A surface rich in leucine, methionine and phenylalanine poses a problem of shape: oily side chains gain from being buried, but offer few directional bonds to hold a partner in place. Such a surface, largely helical and edged with polar residues, is the site here on the nucleoid-associated protein OG318_26440 from Actinomycetes. The binder is a 66-residue minibinder.

Target: MTTPLGSHRPDMQQFFQQAQAMQRNLLNAQQELATLQVQATSGNGAVRATVSGSAQLQRLDIAPEVADPHDTEGLAALVLAAIREATESAKELAEQKLMPTIAQTFTDSIGVNLQGVPGGN

Starting binder: SDEELKEEIEELKERIKEIKEESGLSEEEKEELALEALKLILKRFMETGDPAAVVEDAKEFYQVFN

This is the structural model for those sequences.
Amino acid sequence: MTTPLGSHRPDMQQFFQQAQAMQRNLLNAQQELATLQVQATSGNGAVRATVSGSAQLQRLDIAPEVADPHDTEGLAALVLAAIREATESAKELAEQKLMPTIAQTFTDSIGVNLQGVPGGN
Amino acid sequence: SDEELKEEIEELKERIKEIKEESGLSEEEKEELALEALKLILKRFMETGDPAAVVEDAKEFYQVFN
């Protein structure tokens, strides 16, 4: 069994410690996301959906002017649109909170700079 | 789905291996492929909620890049 010597070789103990820190940080971020709220609207604000940062639906607010018993399909479309948009926003928030944790492991392990946003924005 | 993301991860690992064998990875290619890998790992974590799977995926990509 050959063990490389020198300060530039990957250190398995160091990698293991980084992986454990990443695992703890991901669990913490997951718990934080569950406490955050994201909202979106449809129908010019008549329907508002509130989801958690983990995209669990928590609340719907529907204005009376769009709660028309003679147009239930229209109401359903507004509700789905609000939920869909809130869910997409929650997904984006989760990505923003989680990406730096994972990217840092690659920076420490592979030697590339991944701390910027993909595509430069 | 998680199974589809696992397939995408395996396909990306194979593509990285092929590029390394054929021409080697330029700095730009390494950065681009590492970003694709990160996006897949993140998507998989968002599907599973399992940090251990994330660590294992990251370890597998680390080995393929190095």

All structures and outcomes here come from computed models of the complex, not from measurement. Each trial mutates the reference, the best design so far, and is compared with it.

## Trial 1: F45Y

Problem. Phe45, in the binder's second helix, rests against target Leu26, Gln30 and Leu98. What does adding a hydroxyl with F45Y do?

Solution. By the model, binding is about as likely as before, and the starting design stays the reference. Tyr45 keeps only Leu98, while binder Glu31 picks up target Val112. The position seems to tolerate a more polar ring without profiting from it.

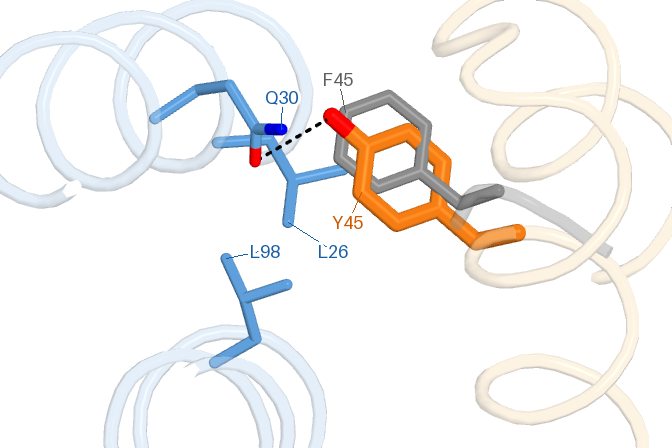
F45Y beside target Leu26, Gln30 and Leu98, with the old side chain gray, the new one orange and target residues blue. Only one of the repeated predictions is pictured each time, with dashes for its possible hydrogen bonds; a bond that most other predictions lack is treated as absent in the text.

## Trial 2: A52R

Problem. Ala52, in the binder's third helix, only grazes target Gln23. How does the long, charged side chain of A52R fare?

Solution. The predicted chance of binding hardly moves, so the reference stands. Arg52 also just brushes Gln23, apparently finding no partner for its charge. Elsewhere, binder Glu31 meets target Leu114.

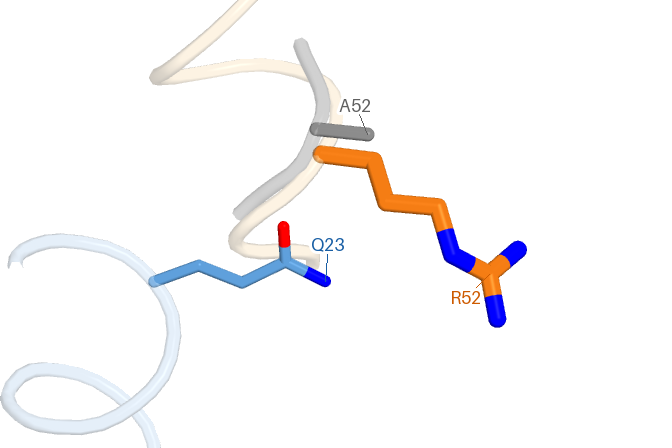
A52R near target Gln23.

## Trial 3: E31D

Problem. Binder Glu31 lies at the fringe of target loop residues Val112 and Leu114. Does shortening the acid with E31D matter?

Solution. The model finds no real difference, and the mutation is set aside. Asp31 lies against target Val112 and Asn113 and hydrogen bonds to the Asn113 backbone, while binder Ala34 gains target Phe106 and Val112. Contacts with an exposed, flexible loop may be worth little.

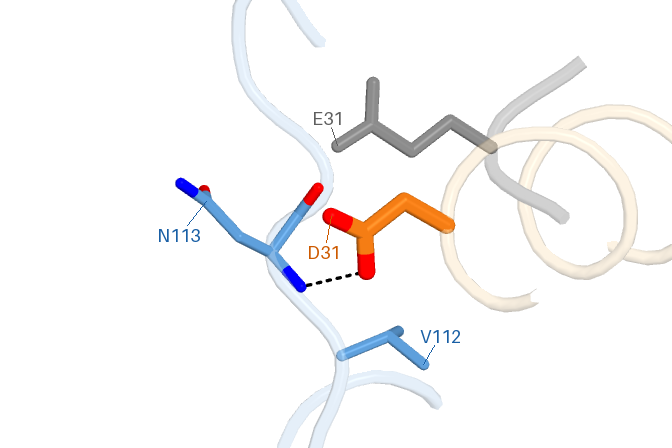
E31D with target Val112 and Asn113.

## Trial 4: A52I

Problem. A52I puts a branched hydrocarbon where binder Ala52 skims target Gln23. What follows?

Solution. This design is less likely to bind, by the model, and is dropped. Its placement on the target is too uncertain to read contacts from, so the cause remains open.

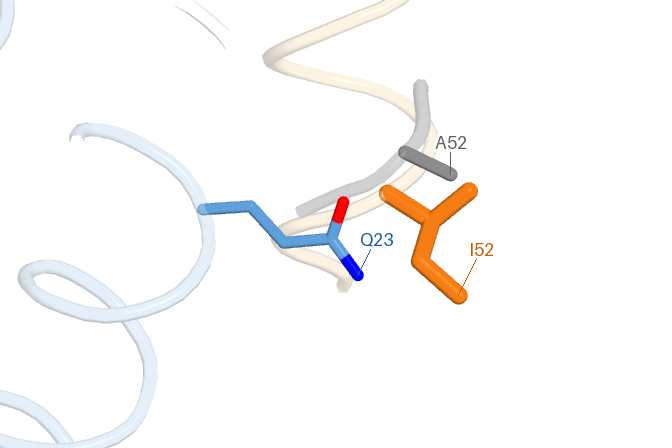
A52I and target Gln23.

## Trial 5: Y62I

Problem. Tyr62, late in the binder's third helix, touches target Pro10, Ser109 and Ile110. What happens when Y62I trades its ring for a smaller aliphatic group?

Solution. The model makes binding far more likely, and Y62I enters the reference. Ile62 leaves Pro10, keeps Ser109 and Ile110, and adds target Met12, Phe15 and Phe106. A compact, nonpolar side chain probably nests among these oily groups better than tyrosine does.

The wider interface shifts too. Binder Lys39 reaches target Glu95, binder Met46 reaches target Leu98, and binder Asn66 hydrogen bonds to the target's Ser109 backbone. Binder Ile41 and Val54 give up target Phe106 and Met22, respectively.

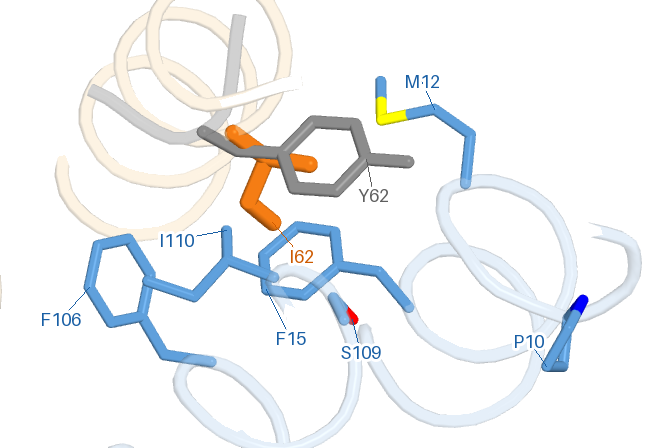
Y62I among target Pro10, Met12, Phe15, Phe106, Ser109 and Ile110.

## Trial 6: V55R

Problem. Binder Val55 sits against target Ala19 and Gln23. What is the effect of introducing a positive charge with V55R?

Solution. Binding becomes far less likely in the model, and Val55 stays. Arg55 retains only Ala19. Binder Lys39 loses target Glu95, though binder Leu38 gains target Leu114. A long, charged group presumably fits poorly against a small nonpolar patch with no acid to pair with.

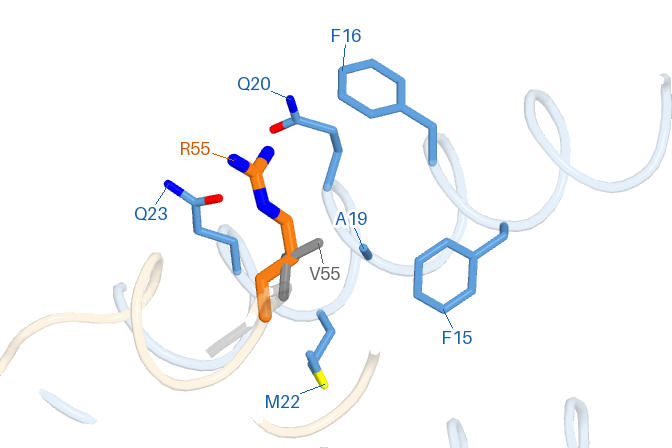
V55R facing target Phe15, Phe16, Ala19, Gln20, Met22 and Gln23.

## Trial 7: K59I

Problem. In the reference, binder Lys59 leans on target Phe16. How does K59I, which removes the charge and adds a branch, compare?

Solution. The mutant is much less likely to bind, by the model, and is discarded. Ile59 moves to target Phe15. Some contacts form elsewhere, but binder Lys39, Leu42 and Met46 lose target Glu95, Met99 and Leu98, respectively. Branching next to the backbone may alter how the binder sits, at a cost to its second helix.

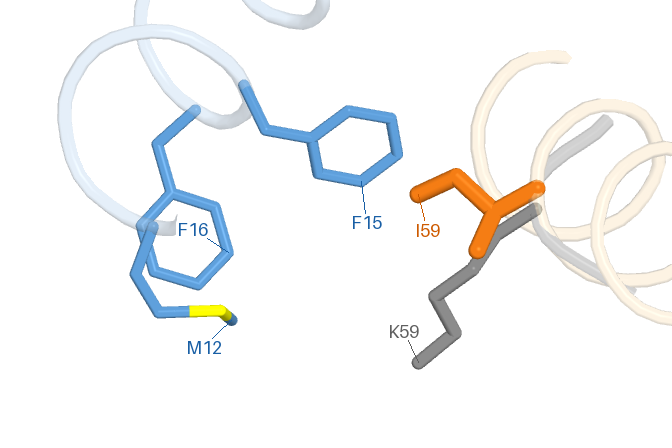
K59I beside target Met12, Phe15 and Phe16.

## Trial 8: A52R

Problem. Binder Ala52 still has only a glancing contact with target Gln23. What does A52R do now that the reference carries Ile62?

Solution. This time the model rates binding less likely, so Ala52 remains. Arg52 again scarcely meets Gln23, and binder Lys39 parts from target Glu95. The local contacts do not explain the decline, but a mutation's effect can evidently depend on its background.

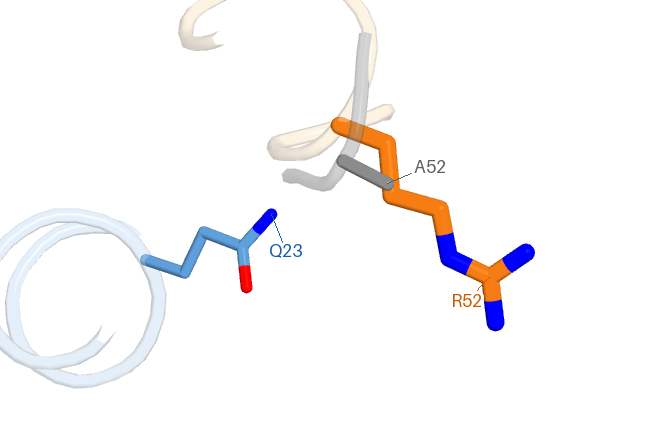
A52R near target Gln23, in the binder carrying Ile62.

## Trial 9: A52S

Problem. A52S adds just a hydroxyl to binder Ala52, at the edge of target Gln23. How does the design respond?

Solution. It is less likely to bind, by the model, and the reference holds. Ser52 remains marginal to Gln23. Target Glu95 exchanges binder Lys39 for Met46, and the backbone of binder Gly49 hydrogen bonds to target Gln30. Alanine's strong helix preference could matter here, though the contacts give no clear answer.

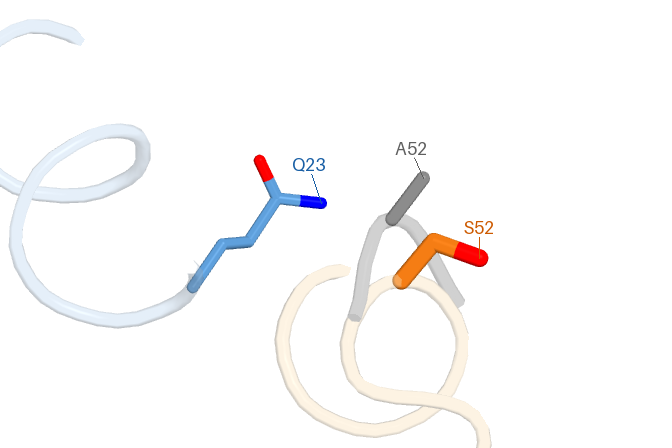
A52S next to target Gln23.

## Trial 10: A58L

Problem. The methyl group of binder Ala58 touches target Phe15 and Phe106. What comes of enlarging it with A58L?

Solution. By the model, the design is more likely to bind, and A58L joins Y62I in the reference. Leu58 leaves Phe15 but spans target Met22, Ile102 and Phe106, while binder Ala34 also reaches Phe106. Leucine probably fills a hydrophobic gap between target helices that alanine leaves open.

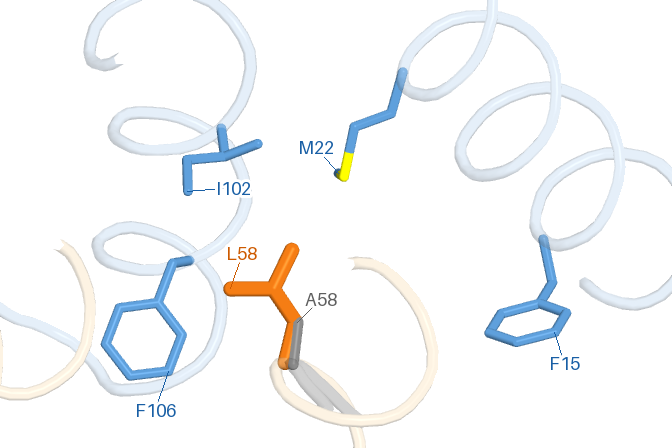
A58L among target Phe15, Met22, Ile102 and Phe106.

## Trial 11: K39D

Problem. Binder Lys39 lies against target Glu95. What does reversing its charge with K39D do?

Solution. The modelled likelihood of binding falls, and Lys39 is kept. Asp39 has no lasting contact with the target. Binder Leu42 and Met46 now meet Glu95, and binder Leu35 meets target Leu114, without making up the difference. A short acid likely forfeits both lysine's reach and its attraction to glutamate.

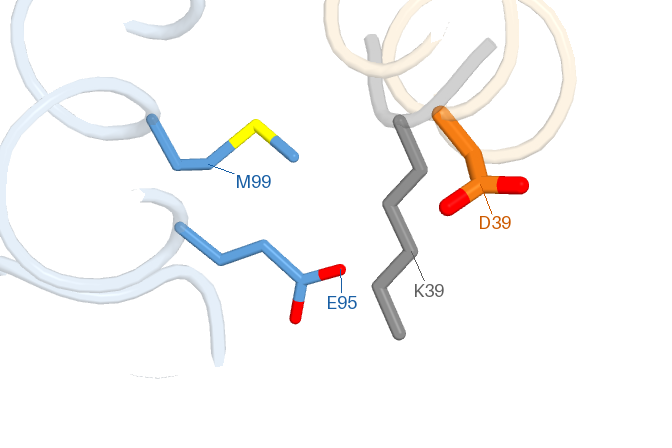
K39D near target Glu95 and Met99.

## Trial 12: L58V

Problem. Binder Leu58 contacts target Met22, Ile102 and Phe106. How does L58V, one carbon smaller, perform?

Solution. The model judges it far less likely to bind, leaving Leu58 in place. Val58 keeps Met22 and Phe106 and touches target Phe15, but misses Ile102. Among other shifts, binder Val55 and Lys39 lose target Gln23 and Glu95, respectively. Neither alanine nor valine reaches Ile102, which suggests that leucine's length matters.

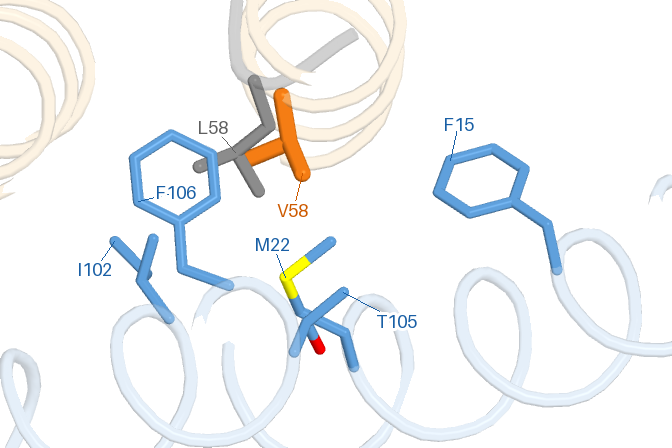
L58V with target Phe15, Met22, Ile102, Thr105 and Phe106.

## Trial 13: F65Y

Problem. Near the binder's C terminus, Phe65 covers target Phe106 and Ile110. What does the hydroxyl of F65Y change?

Solution. Binding is less likely, by the model, and the mutation is not kept. Tyr65 has the same partners, but binder Lys30 no longer rests on Ile110, and binder Asn66 loses its hydrogen bond to the target's Ser109 backbone. The polar tip may disturb this end of the interface.

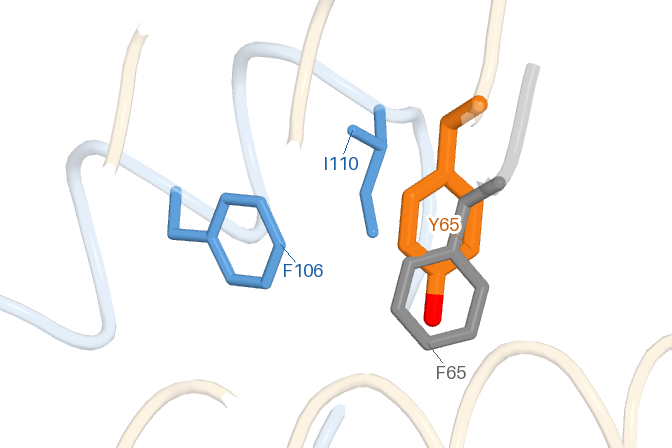
F65Y against target Phe106 and Ile110.

## Trial 14: K59L

Problem. In the current reference, binder Lys59 touches target Phe15. What is the result of K59L?

Solution. The model sees about the same chance of binding, so lysine stays. Leu59 simply takes over the Phe15 contact. The charge therefore looks dispensable, and isoleucine's earlier penalty may reflect its shape, although that trial used a different reference.

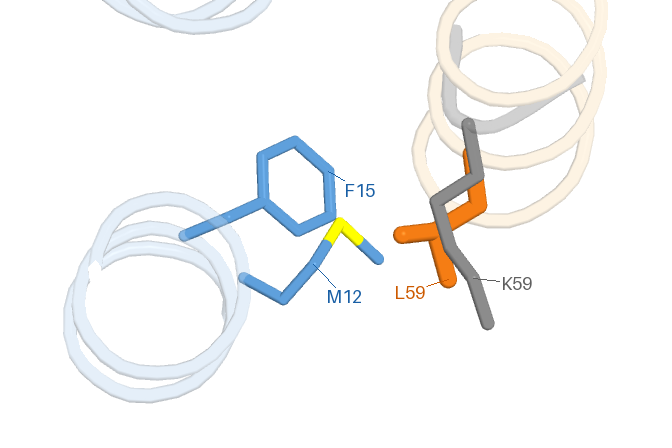
K59L beside target Met12 and Phe15.

## Trial 15: P51L

Problem. Pro51, at the start of the binder's third helix, meets target Gln23, Leu26 and Leu27. How does the larger, more flexible side chain of P51L fare?

Solution. The design comes out less likely to bind in the model, and Pro51 is retained. Leu51 holds only Leu26. Proline suits a helix's first turn, and its compact ring probably fits this surface more closely.

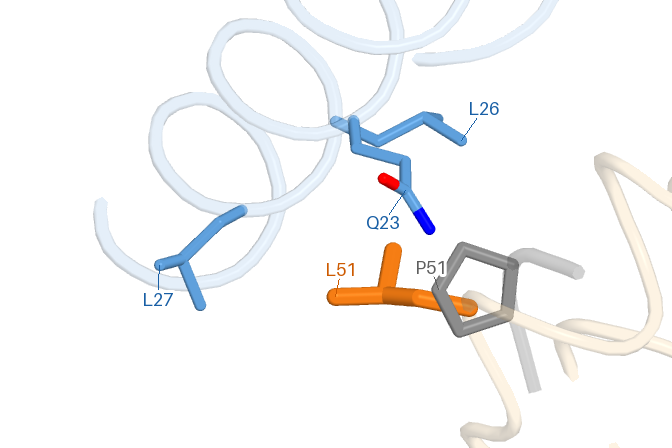
P51L with target Gln23, Leu26 and Leu27.

## Trial 16: F65M

Problem. F65M replaces the ring of binder Phe65, which lies on target Phe106 and Ile110, with a flexible thioether. Does that matter?

Solution. Predicted binding is essentially unchanged, as is the reference. Met65 keeps both partners, and binder Asn66 gains Ile110. Taken with F65Y, this suggests that the position needs nonpolar bulk more than aromaticity.

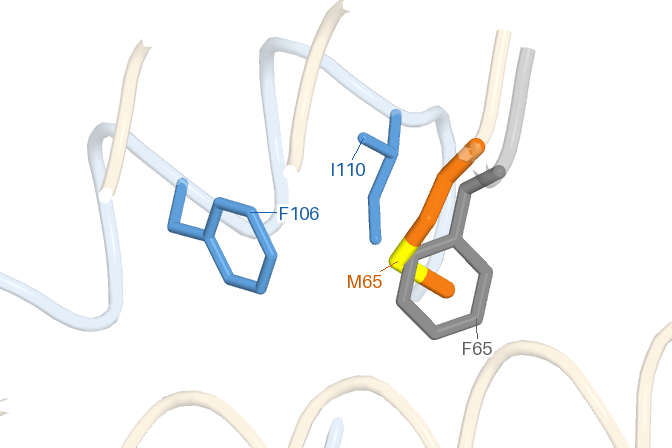
F65M against target Phe106 and Ile110.

## Trial 17: F45W

Problem. Binder Phe45 still contacts target Leu26, Gln30 and Leu98. What does the broader ring of F45W bring?

Solution. By the model, binding is neither more nor less likely, and Phe45 stays. Trp45 touches target Leu26, Leu98 and Ile102 and hydrogen bonds to Gln30, as does the backbone of binder Gly49. However, binder Ala34, Lys39 and Leu42 lose target Phe106, Glu95 and Ile102, respectively. Gains and losses appear to cancel.

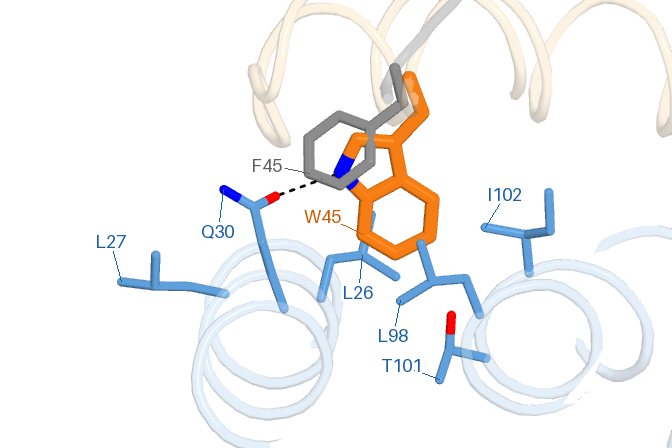
F45W among target Leu26, Leu27, Gln30, Leu98, Thr101 and Ile102.

## Trial 18: V54F

Problem. Binder Val54 touches target Leu26. What happens when V54F places an aromatic ring there?

Solution. The model finds binding far less likely, and the mutation is rejected. Phe54 reaches target Met22, Leu26 and Ile102, but binder Leu58 loses Ile102. The ring probably crowds space that leucine already fills well, so its added contacts bring no benefit.

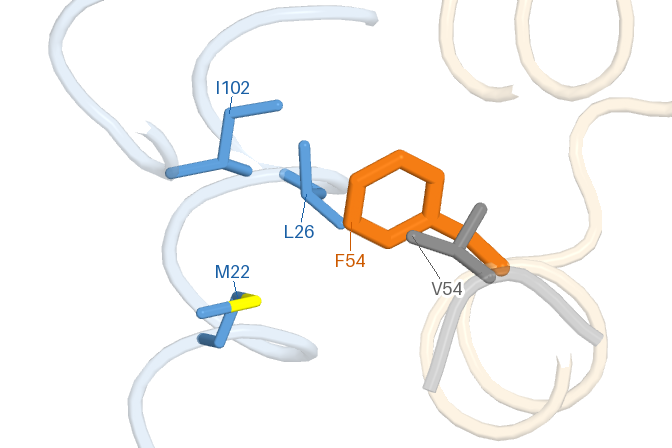
V54F with target Met22, Leu26 and Ile102.

## What the target wants

The best design carries A58L+Y62I. Its modelled interface is confident, and it is predicted to be far more likely to bind than the starting binder.

Final binder: SDEELKEEIEELKERIKEIKEESGLSEEEKEELALEALKLILKRFMETGDPAAVVEDLKEFIQVFN

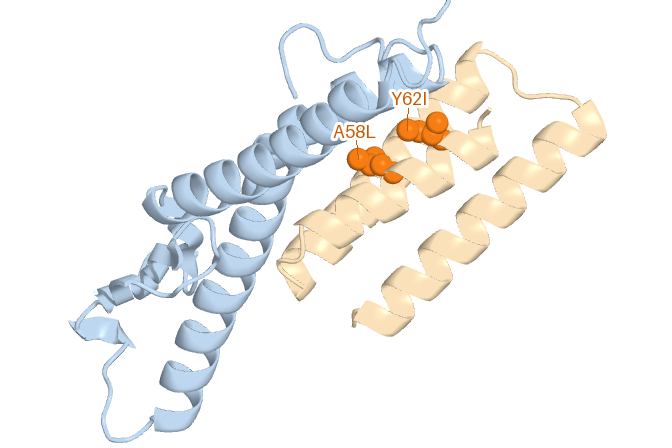
The final complex, with the target pale blue, the binder pale orange and the side chains that differ from the start as orange spheres.

The predictions favor a closely fitted nonpolar face built from the binder's second and third helices. Leucine at binder position 58 links target Met22, Ile102 and Phe106, while isoleucine at 62 covers target Phe106, Ser109 and Ile110. Binder Leu38, Leu42, Met46 and Phe61, none of them varied, extend that face over the target helix running from Ala94 to Phe106.

Around this core, the model prefers the binder's compact Pro51, Ala52, Val54 and Val55, and its Lys39 opposite target Glu95. It accepts any of the three tested aromatics at binder position 45, phenylalanine or methionine at 65, and lysine or leucine at 59.

In the binder, the predictions argue against a shorter side chain at 58, a large ring at 54, arginine at 55, aspartate at 39, isoleucine at 59 and tyrosine at 62 or 65. Extra contacts or hydrogen bonds do not by themselves improve predicted binding. What the model appears to reward is a side chain that fills the available space without displacing its neighbours.